# A nanobody interface with NADH-quinone oxidoreductase subunit C

The target was bacterial NADH-quinone oxidoreductase subunit C.

Target sequence: MTLEEIHQKLLTKFPQAVQGIEETVPEKSLKINPEHIISVIRFMKEEMQFETLGDLCGLDYPALPASCVAYHMQSYAHKMVVRLKCYLPRDGASIESVTALFKAANWLEREAFDMFGIRFNGHPELRRILCPEDWVGHPLRKDYQTPDYYNGMPVPLYFDNSNESPAGNAKT

Starting nanobody, numbered sequentially along its chain: QVQLQESGGGLVQPGGSLRLSCAASGDIDSLILMGWYRQSPGKQRELVATITKKGYKKHVYSVKGRFTISRENAKNAWYLQMNSLKPEDTGVYYCHAMDEDDEESWGQGTQVTVSS

A model of the two together, with the target as the first chain:
């Protein structure tokens, strides 16, 4: 099964949800309307044998402006991974949680919330994973600046913004 | 539950280097945070560094440029590379992990002594 065949199946089933193929490196992505992400992912999981969420990550595009959530839908039967991307308003970014479909999404969505400030509606306990809960800012946004103070004291922590993420966002 | 075991501690001169290793066993696929803490004599245990499953890193500012946490994708292990060691880095170093249910696990600790 090819990405083009998957694209066509999704377009036929959800003509308003599929926004096209995006040429990205190292792999192409399917651009999905965020309002339909649950329906698309459920169909891929239940009807197309994409049974595993291999990854979920946030992205920050200040020039658009946009936030983005990328989903790596994995199929062992088809021996492939399909990358879905949902673009969101950069300020107030929110999207429905996929934790009802994938247990692994729980901490992945917490990580995207913590690092990028993207909220996931319906997540059972959406809270920070790496930053302290009262930390100001989201370290992987491109305009992030380490605060000078934390709780009235000189800041005690730094976050390594080198590109350790699968999404490749380690830019200054 | 996971079991954690540190190695690589010892005595080193100021300016020297050590590499700490943490080996994990048990339900390791559930781990989401892995890290290192230290306890200096007469002080509370403090964070040194944390790494997420995806490789995002956080370090305490006092080790900036000197210590680096790392892990290998296929291994049940993470590391603390400690360069330019100072006497104030002396203490017991503990590896730490947190799983997807927010349950913590700790190693037994390994002594690091920086002395001339």
């Amino acid at each position: 099964m090819t990405l083009e065949e998957i694209h066509q199946k999704l377009l036929t089933k959800f003509p308003q949800a599929v926004q096209g193929i995006e040429e990205t490196v190292p792999e192409k992505s399917l651009k999905i309307n965020p309002e339909h992400i649950i329906s698309v992912i459920r169909f891929m999981k239940e009807e197309m044998q994409f049974e595993t969420l291999g990854d979920l990550c946030g992205l920050d595009y200040p020039a658009l402006p946009a936030s983005c959530v990328a989903y790596h839908m994995q199929s062992y039967a088809h021996k492939m991974v399909v990358r879905l991307k949902c673009y969101l308003p950069r300020d107030g970014a929110s999207i429905e949680s996929v934790t009802a479909l994938f247990k692994a999404a729980n901490w992945l969505e917490r990580e995207a919330f913590d690092m990028f400030g993207i909220r996931f509606n319906g997540h059972p306990e959406l809270r920070r994973i790496l930053c302290p809960e009262d930390w100001v800012g989201h370290p992987l946004r491109k305009d992030y600046q380490t605060p000078d103070y934390y709780n009235g004291m000189p800041v005690p922590l730094y976050f390594d913004n080198s590109n350790e993420s699968p999404a490749g966002n380690a830019k200054t | 539950q996971v079991q954690l075991q540190e190695s690589g501690g010892g005595l080193v001169q100021p300016g020297g280097s050590l590499r700490l290793s943490c080996a994990a066993s048990g339900d390791i696929d559930s781990l989401i945070l892995m890290g290192w803490y230290r306890q200096s004599p007469g002080k509370q245990r403090e964070l040194v560094a944390t790494i997420t499953k995806k490789g995002y890193k956080k370090h305490v500012y006092s080790v900036k440029g000197r210590f680096t946490i790392s892990r290998e994708n296929a291994k049940n292990a993470w590391y603390l590379q400690m360069n330019s060691l100072k006497p104030e880095d002396t203490g017991v170093y503990y590896c730490h992990a947190m799983d997807e249910d927010d349950e913590e696990s700790w190693g037994q600790g390994t002594q690091v002594t920086v002395s001339s």

All structures and effects described here were computed from predicted interfaces, and none was measured.

## CDR2 and the neighbouring loops

The first candidate gave the nanobody aspartate in place of Lys53, glycine in place of Tyr56, arginine in place of Lys58 and asparagine in place of Asp102. On the target, Lys53 had touched Trp107, Tyr56 had covered Glu111, Met115 and Leu140, Lys58 had lain against Leu130, Leu157 and Phe159, and Asp102 had formed salt bridges with Arg110 and Arg127. Our model suggested that these mutations greatly hindered recognition. No reliable pose emerged, possibly because an aromatic ring and a paired charge vanished together. The starting design remained the template.

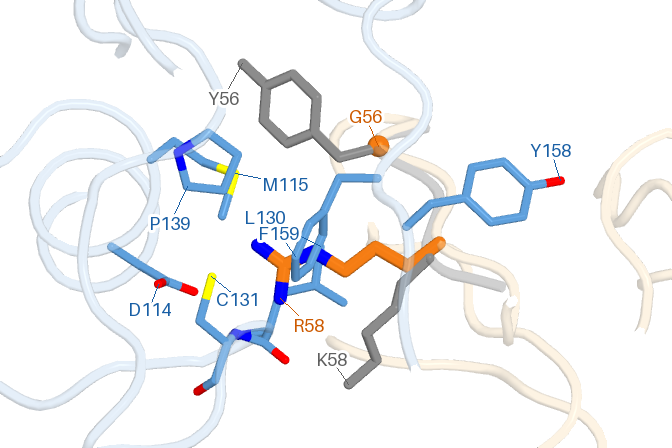
Arginine in place of Lys58 and glycine in place of Tyr56, laid onto the earlier pose near Met115, Leu130 and Phe159, with old side chains gray, new ones orange and target residues blue. Only one of the repeated predictions is pictured each time, with dashes for its possible hydrogen bonds; some don't hold up in repeat predictions, and the text doesn't count them.

Next came leucine in place of Thr50, alanine in place of Gly55, lysine in place of Glu100 and serine in place of Asp102. Thr50 had met the target's Leu130, Gly55 had grazed its Glu164, Glu100 had touched its Trp107, and Asp102 had paired with its arginines. The set merited a look for its predicted effect, a severe impairment of binding. Again the pose was uncertain. Removing acids and adding lysine plausibly suited the arginine patch poorly.

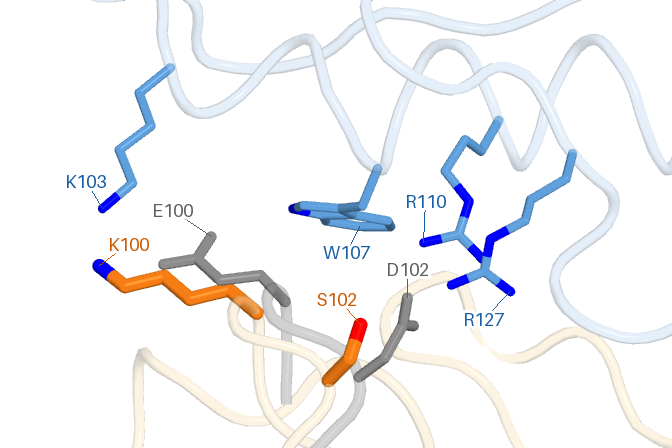
Serine in place of Asp102 and lysine in place of Glu100, laid onto the earlier pose near the target's Trp107, Arg110 and Arg127.

Another candidate carried asparagine in place of both Gly55 and Asp99, methionine in place of Lys58 and leucine in place of His59. Besides its hydrophobic contacts, Lys58 had hydrogen-bonded to the target's Leu130 backbone. His59 had paired backbones with the target's Tyr158, while Gly55 and Asp99 had little or no contact. The expected effect on affinity was beneficial, and this became the template. Met58 gave up the hydrogen bond but kept the packing, and Leu59 added side-chain contact with Tyr158. Uncharged side chains probably suited this greasy surface, though no mutation was isolated.

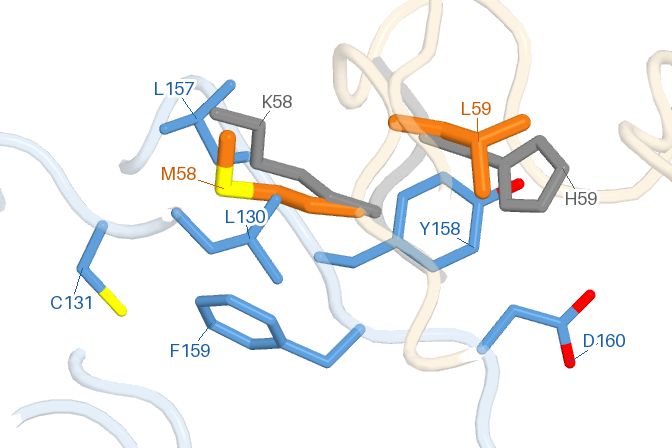
Methionine in place of Lys58 and leucine in place of His59, beside the target's Leu130, Leu157, Tyr158 and Phe159.

Arginine in place of Lys53, which lay on the target's Trp107, was then combined with lysine in place of Met98, a CDR3 residue without a steady partner. The model indicated enhanced recognition, and both mutations were carried forward. Arg53 still rested on Trp107, and Lys98 found no lasting contact. Arginine can stack well on an indole ring, but the contacts alone did not explain the gain.

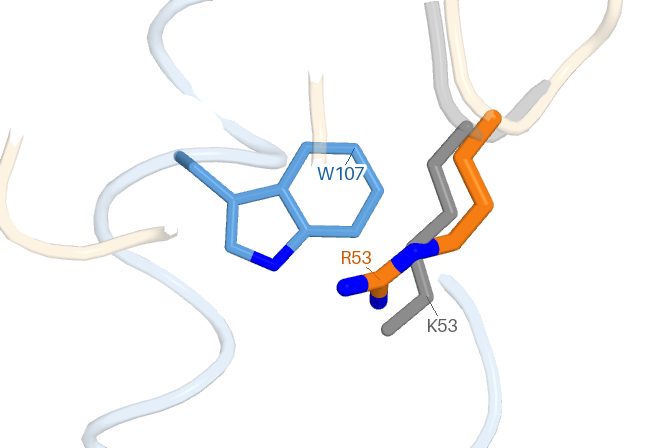
Arginine in place of Lys53, beside the target's Trp107.

The following candidate had valine in place of Ile32, aspartate in place of Thr52, lysine in place of Arg53 and isoleucine in place of Leu59. On the target, Ile32 and Arg53 had touched Trp107, Thr52 had touched Leu130, and Leu59 had touched Tyr158. This combination was notable for a large predicted loss of binding, and the template stood. Despite some new contacts elsewhere in CDR2, Asp52 sat close to the target's Glu111, making charge repulsion a likely cause. Lys53 only brushed Trp107.

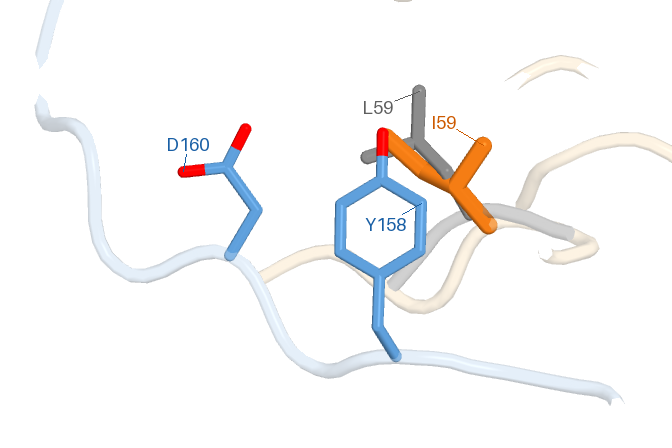
Isoleucine in place of Leu59, beside the target's Tyr158 and Asp160.

## CDR1 and the target's Trp107

In CDR1, threonine in place of Ile28 accompanied glutamine in place of Ile32. Ile28 had no steady partner, whereas Ile32 had leaned on the target's Trp107. The computed effect on affinity was favorable, making this the new template. Gln32 both packed against Trp107 and hydrogen-bonded to it. The nanobody's Leu33 also gained contact with that ring, while Arg53 lost its contact and Glu100 its hydrogen bond there. Glutamine's ability to pack and bond at once may have helped, although Thr28 could have contributed indirectly.

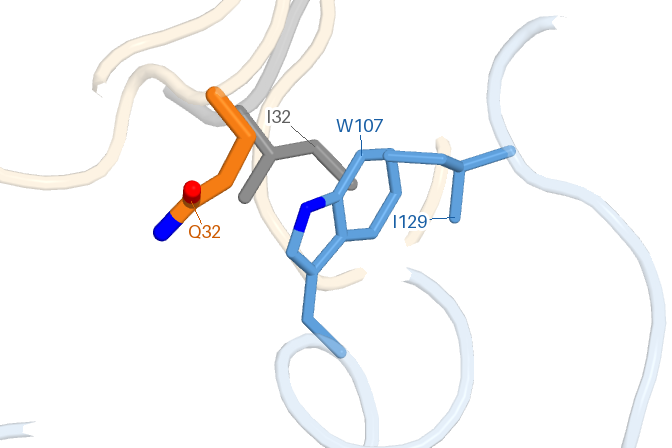
Glutamine in place of Ile32, beside the target's Trp107 and Ile129.

Isoleucine in place of Leu33, which now touched the target's Trp107, was tried with glycine in place of Leu59, which lay against its Tyr158. The model pointed to poorer recognition, so neither was kept. Ile33 still reached Trp107, and Gly59 retained the backbone hydrogen bond but had no side chain to pack with. Lost packing and a more flexible strand were plausible costs.

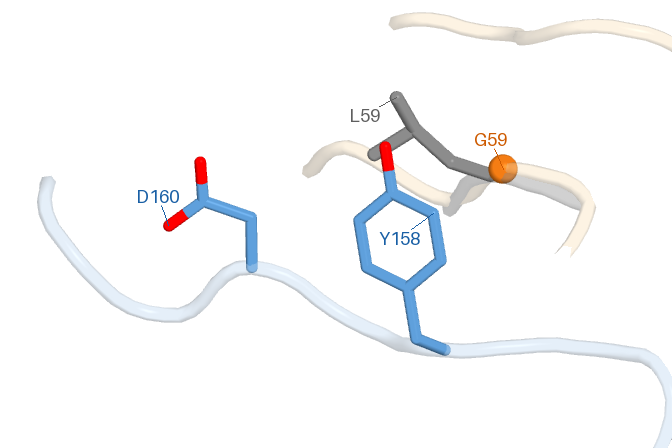
Glycine in place of Leu59, beside the target's Tyr158 and Asp160.

Leucine in place of Gln32, the hydrogen-bonding partner of the target's Trp107, came with threonine in place of Asn55, which had no regular contact. The pair deserved attention because it was predicted to impair binding, leaving the template unchanged. Leu32 touched the target's Trp107 and Ile129, and Thr55 stayed unengaged. The extra hydrophobic contact apparently did not repay the missing hydrogen bond, though Thr55 might also have altered its loop.

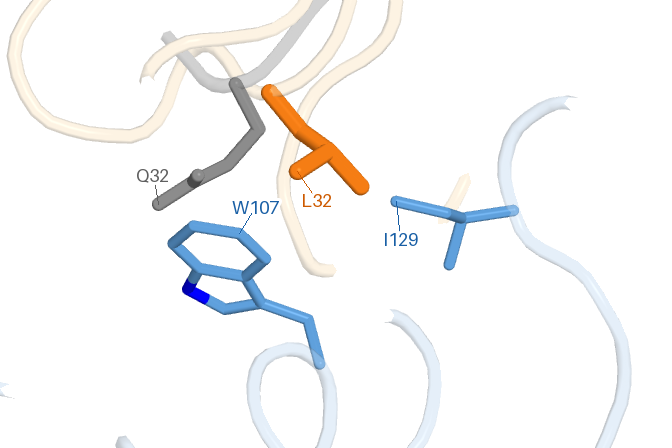
Leucine in place of Gln32, beside the target's Trp107 and Ile129.

Isoleucine in place of Leu33 returned, this time with valine in place of Thr52. The old residues had contacted the target's Trp107 and Leu130, respectively. The expected effect on affinity was detrimental, and the candidate was set aside. Both contacts persisted, so they offered no explanation. Isoleucine's earlier branch point or the loss of threonine's hydroxyl might have mattered.

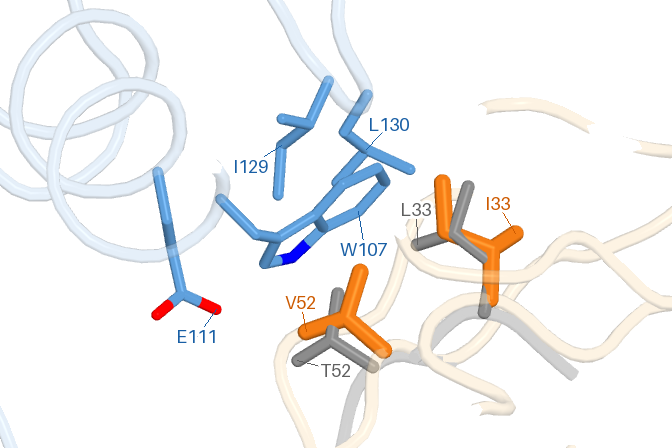
Isoleucine in place of Leu33 and valine in place of Thr52, near the target's Trp107, Glu111, Ile129 and Leu130.

## The CDR2 strand and its surroundings

Serine in place of Lys57 was paired with phenylalanine in place of Leu59. The old residues had made backbone hydrogen bonds and packing contacts with the target's Asp160 and Tyr158, respectively. Our model suggested that recognition was essentially unaffected, and the template was retained. Ser57 traded packing for a further hydrogen bond to the Asp160 backbone, while Phe59 touched both target residues. The backbone pairing survived, which probably explained the tolerance.

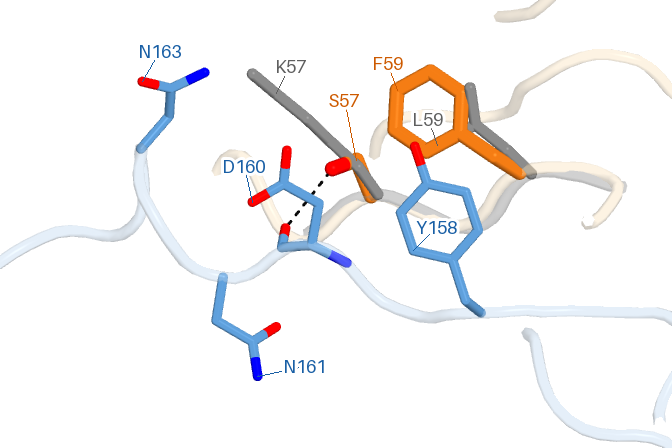
Serine in place of Lys57 and phenylalanine in place of Leu59, beside the target's Tyr158 and Asp160.

A broader candidate introduced phenylalanine in place of Leu31, isoleucine in place of Gln32, leucine in place of Met58 and histidine in place of Leu59. Leu31 had lacked a steady partner, Gln32 had bonded to the target's Trp107, and Met58 and Leu59 had covered its Leu130 and Leu157 to Phe159. It was instructive for a steep predicted fall in binding and was not adopted. Leu58 and His59 still packed, but the hydrogen bond at position 32 disappeared and the nanobody's Leu33 left Trp107. Disturbance around that ring was one likely contributor.

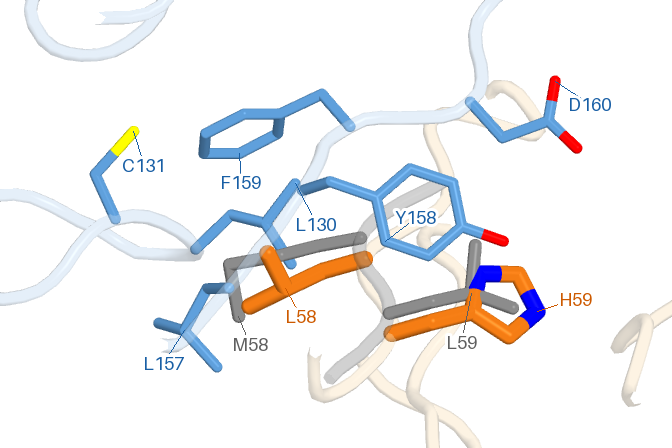
Leucine in place of Met58 and histidine in place of Leu59, beside the target's Leu130, Leu157, Tyr158 and Phe159.

Asparagine in place of Leu33, histidine in place of Tyr56, arginine in place of Lys57 and alanine in place of Leu59 came next. On the target, these positions had touched Trp107, the Glu111, Met115 and Leu140 patch, Asp160 and Tyr158, respectively. The modelled effect on affinity was strongly detrimental, so the template stayed. Asn33 left Trp107 to bond with the target's Ile129 backbone, His56 exchanged Leu140 for Phe159, and Ala59 no longer packed on Tyr158. Arg57 additionally reached the target's Asn163, but the combined loss of hydrophobic surface probably dominated.

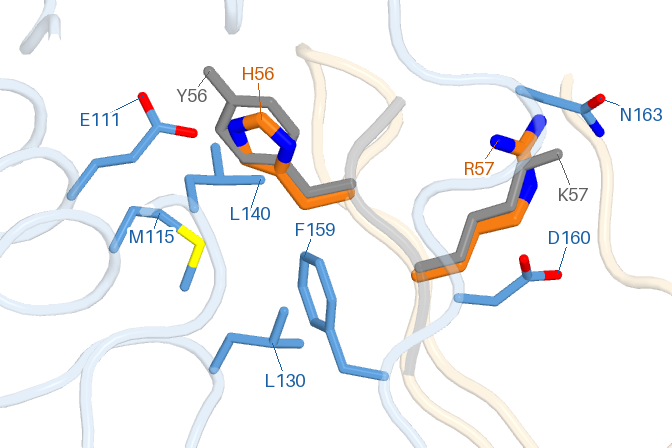
Histidine in place of Tyr56 and arginine in place of Lys57, near the target's Glu111, Met115, Leu140, Phe159 and Asp160.

Histidine in place of Tyr56 was also combined with arginine in place of Gln32, isoleucine in place of Leu59 and tyrosine in place of Lys98. Tyr56, Gln32 and Leu59 had held the contacts already described, and Lys98 had skimmed the target's Trp107. The model suggested much poorer recognition, and these mutations were dropped. His56 hydrogen-bonded to the target's Glu111, as did Thr52, but the nanobody's Lys54 lost its salt bridge to that acid. Arg32 and Tyr98 both met Trp107 without hydrogen-bonding to it. The new contacts seemingly could not replace the old ones.

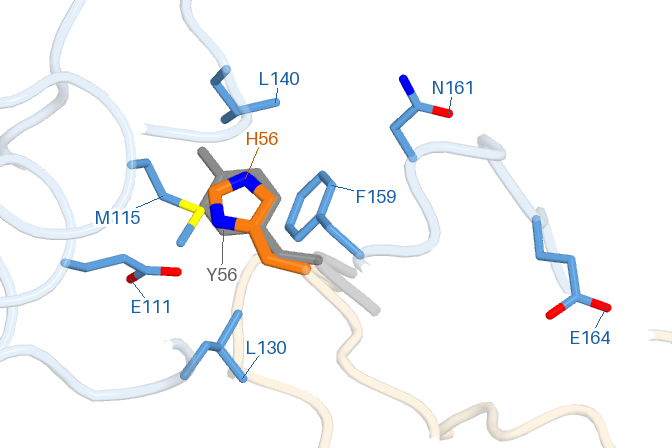
Histidine in place of Tyr56, near the target's Glu111, Met115, Leu140 and Phe159.

Tyrosine in place of Lys54 was tested with histidine in place of Lys57. Lys54 had formed salt bridges with the target's Asp55 and Glu111 and bonded to its Leu56 backbone, while Lys57 had paired with its Asp160. This pair repaid a look because it was predicted to weaken binding drastically, and it was not kept. No dependable pose was found. Since position 57 had tolerated serine, the likelier cause was removing the positive charge from an acidic pocket.

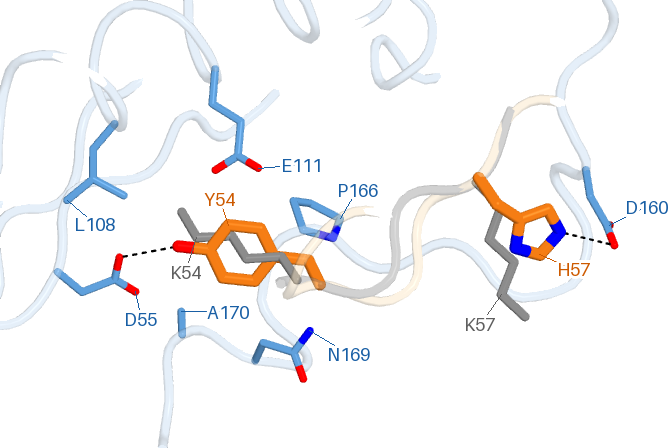
Tyrosine in place of Lys54 and histidine in place of Lys57, near the target's Asp55, Glu111 and Asp160.

Glutamate in place of Met58 accompanied isoleucine in place of Leu59. Met58 had nestled among the target's Leu130, Leu157 and Phe159, with Leu59 against its Tyr158. The expected effect on affinity was unfavorable, and the template held. The same partners remained in contact, but Glu58 brought a charge among hydrophobic side chains, which probably cost it favorable hydration.

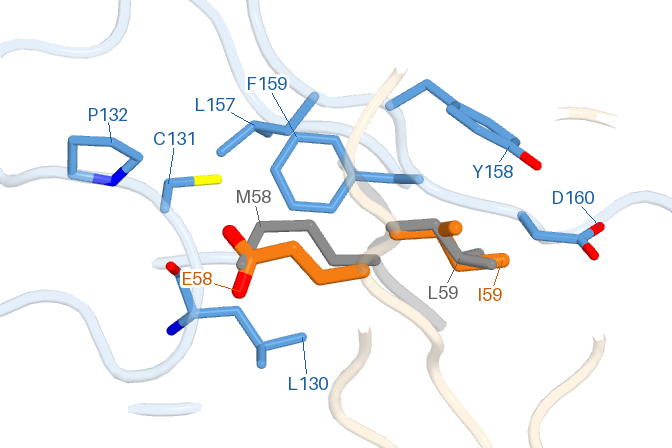
Glutamate in place of Met58 and isoleucine in place of Leu59, beside the target's Leu130, Leu157, Tyr158 and Phe159.

## Position 33 in CDR1

Phenylalanine in place of Leu33 was combined with asparagine in place of Lys98. Leu33 had pressed on the target's Trp107, which Lys98 only grazed. Our model suggested that recognition was severely hindered, so the template was unchanged. The complex could not be placed with confidence. A rigid ring may have crowded the site, though Asn98 could not be excluded as a cause.

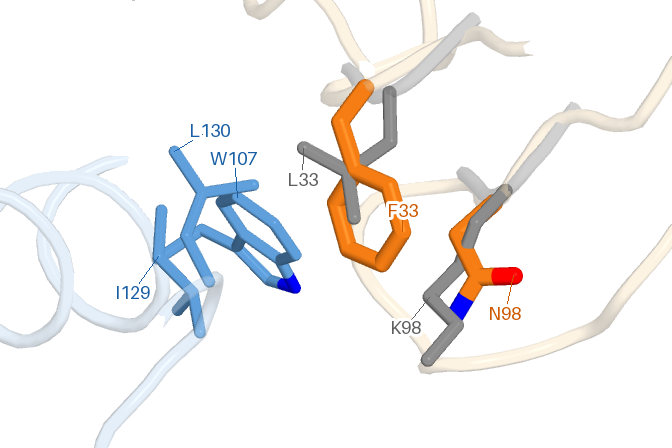
Phenylalanine in place of Leu33 and asparagine in place of Lys98, near the target's Trp107, Ile129 and Leu130.

Valine in place of Leu33, again at the target's Trp107, came with aspartate in place of the unengaged Asn55. The point of interest was a predicted decline in binding, and neither mutation was adopted. Val33 still touched Trp107 and Asp55 made no steady contact, but the nanobody's Thr50 lost the target's Leu130. The shorter side chain may have loosened the local fit.

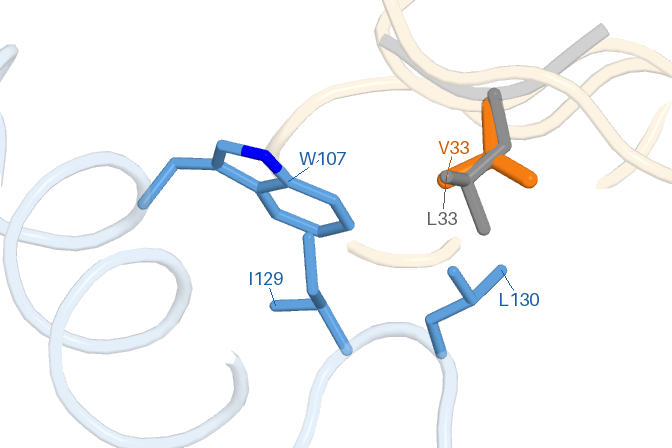
Valine in place of Leu33, near the target's Trp107, Ile129 and Leu130.

## The whole interface

The best design carried Thr28, Gln32, Arg53, Asn55, Met58, Leu59, Lys98 and Asn99. Its interface was modelled with confidence, and it was predicted to bind far better than the starting nanobody.

Final sequence: QVQLQESGGGLVQPGGSLRLSCAASGDTDSLQLMGWYRQSPGKQRELVATITRKNYKMLVYSVKGRFTISRENAKNAWYLQMNSLKPEDTGVYYCHAKNEDDEESWGQGTQVTVSS

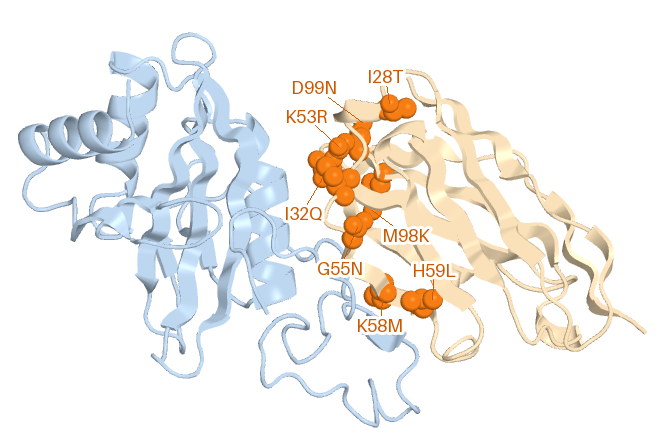
The final complex, with the target pale blue, the nanobody pale orange and side chains that differ from the start as orange spheres.

The predictions favored a binder that met each patch with matching chemistry. Binder Lys54 supplied a positive charge for the target's Asp55 and Glu111, and binder Asp102 a negative one for its Arg110 and Arg127. The target's Trp107 was best served by glutamine at 32, which could pack and hydrogen-bond, and leucine at 33. Tyrosine at 56 and methionine at 58 suited the largely hydrophobic surface around the target's Met115, Leu130, Leu140, Leu157 and Phe159, supported by threonines at 50 and 52. Binder positions 57, 59 and 61 paired through their backbones with the target's Asp160, Tyr158 and Pro156, with leucine or phenylalanine at 59 adding packing.

The predictions disfavored acids at 52 or 58, very small residues at 59, loss of either charged anchor, and the replacements tried for Gln32, Leu33 and Tyr56. Because every candidate combined mutations, these preferences remained inferences about individual positions.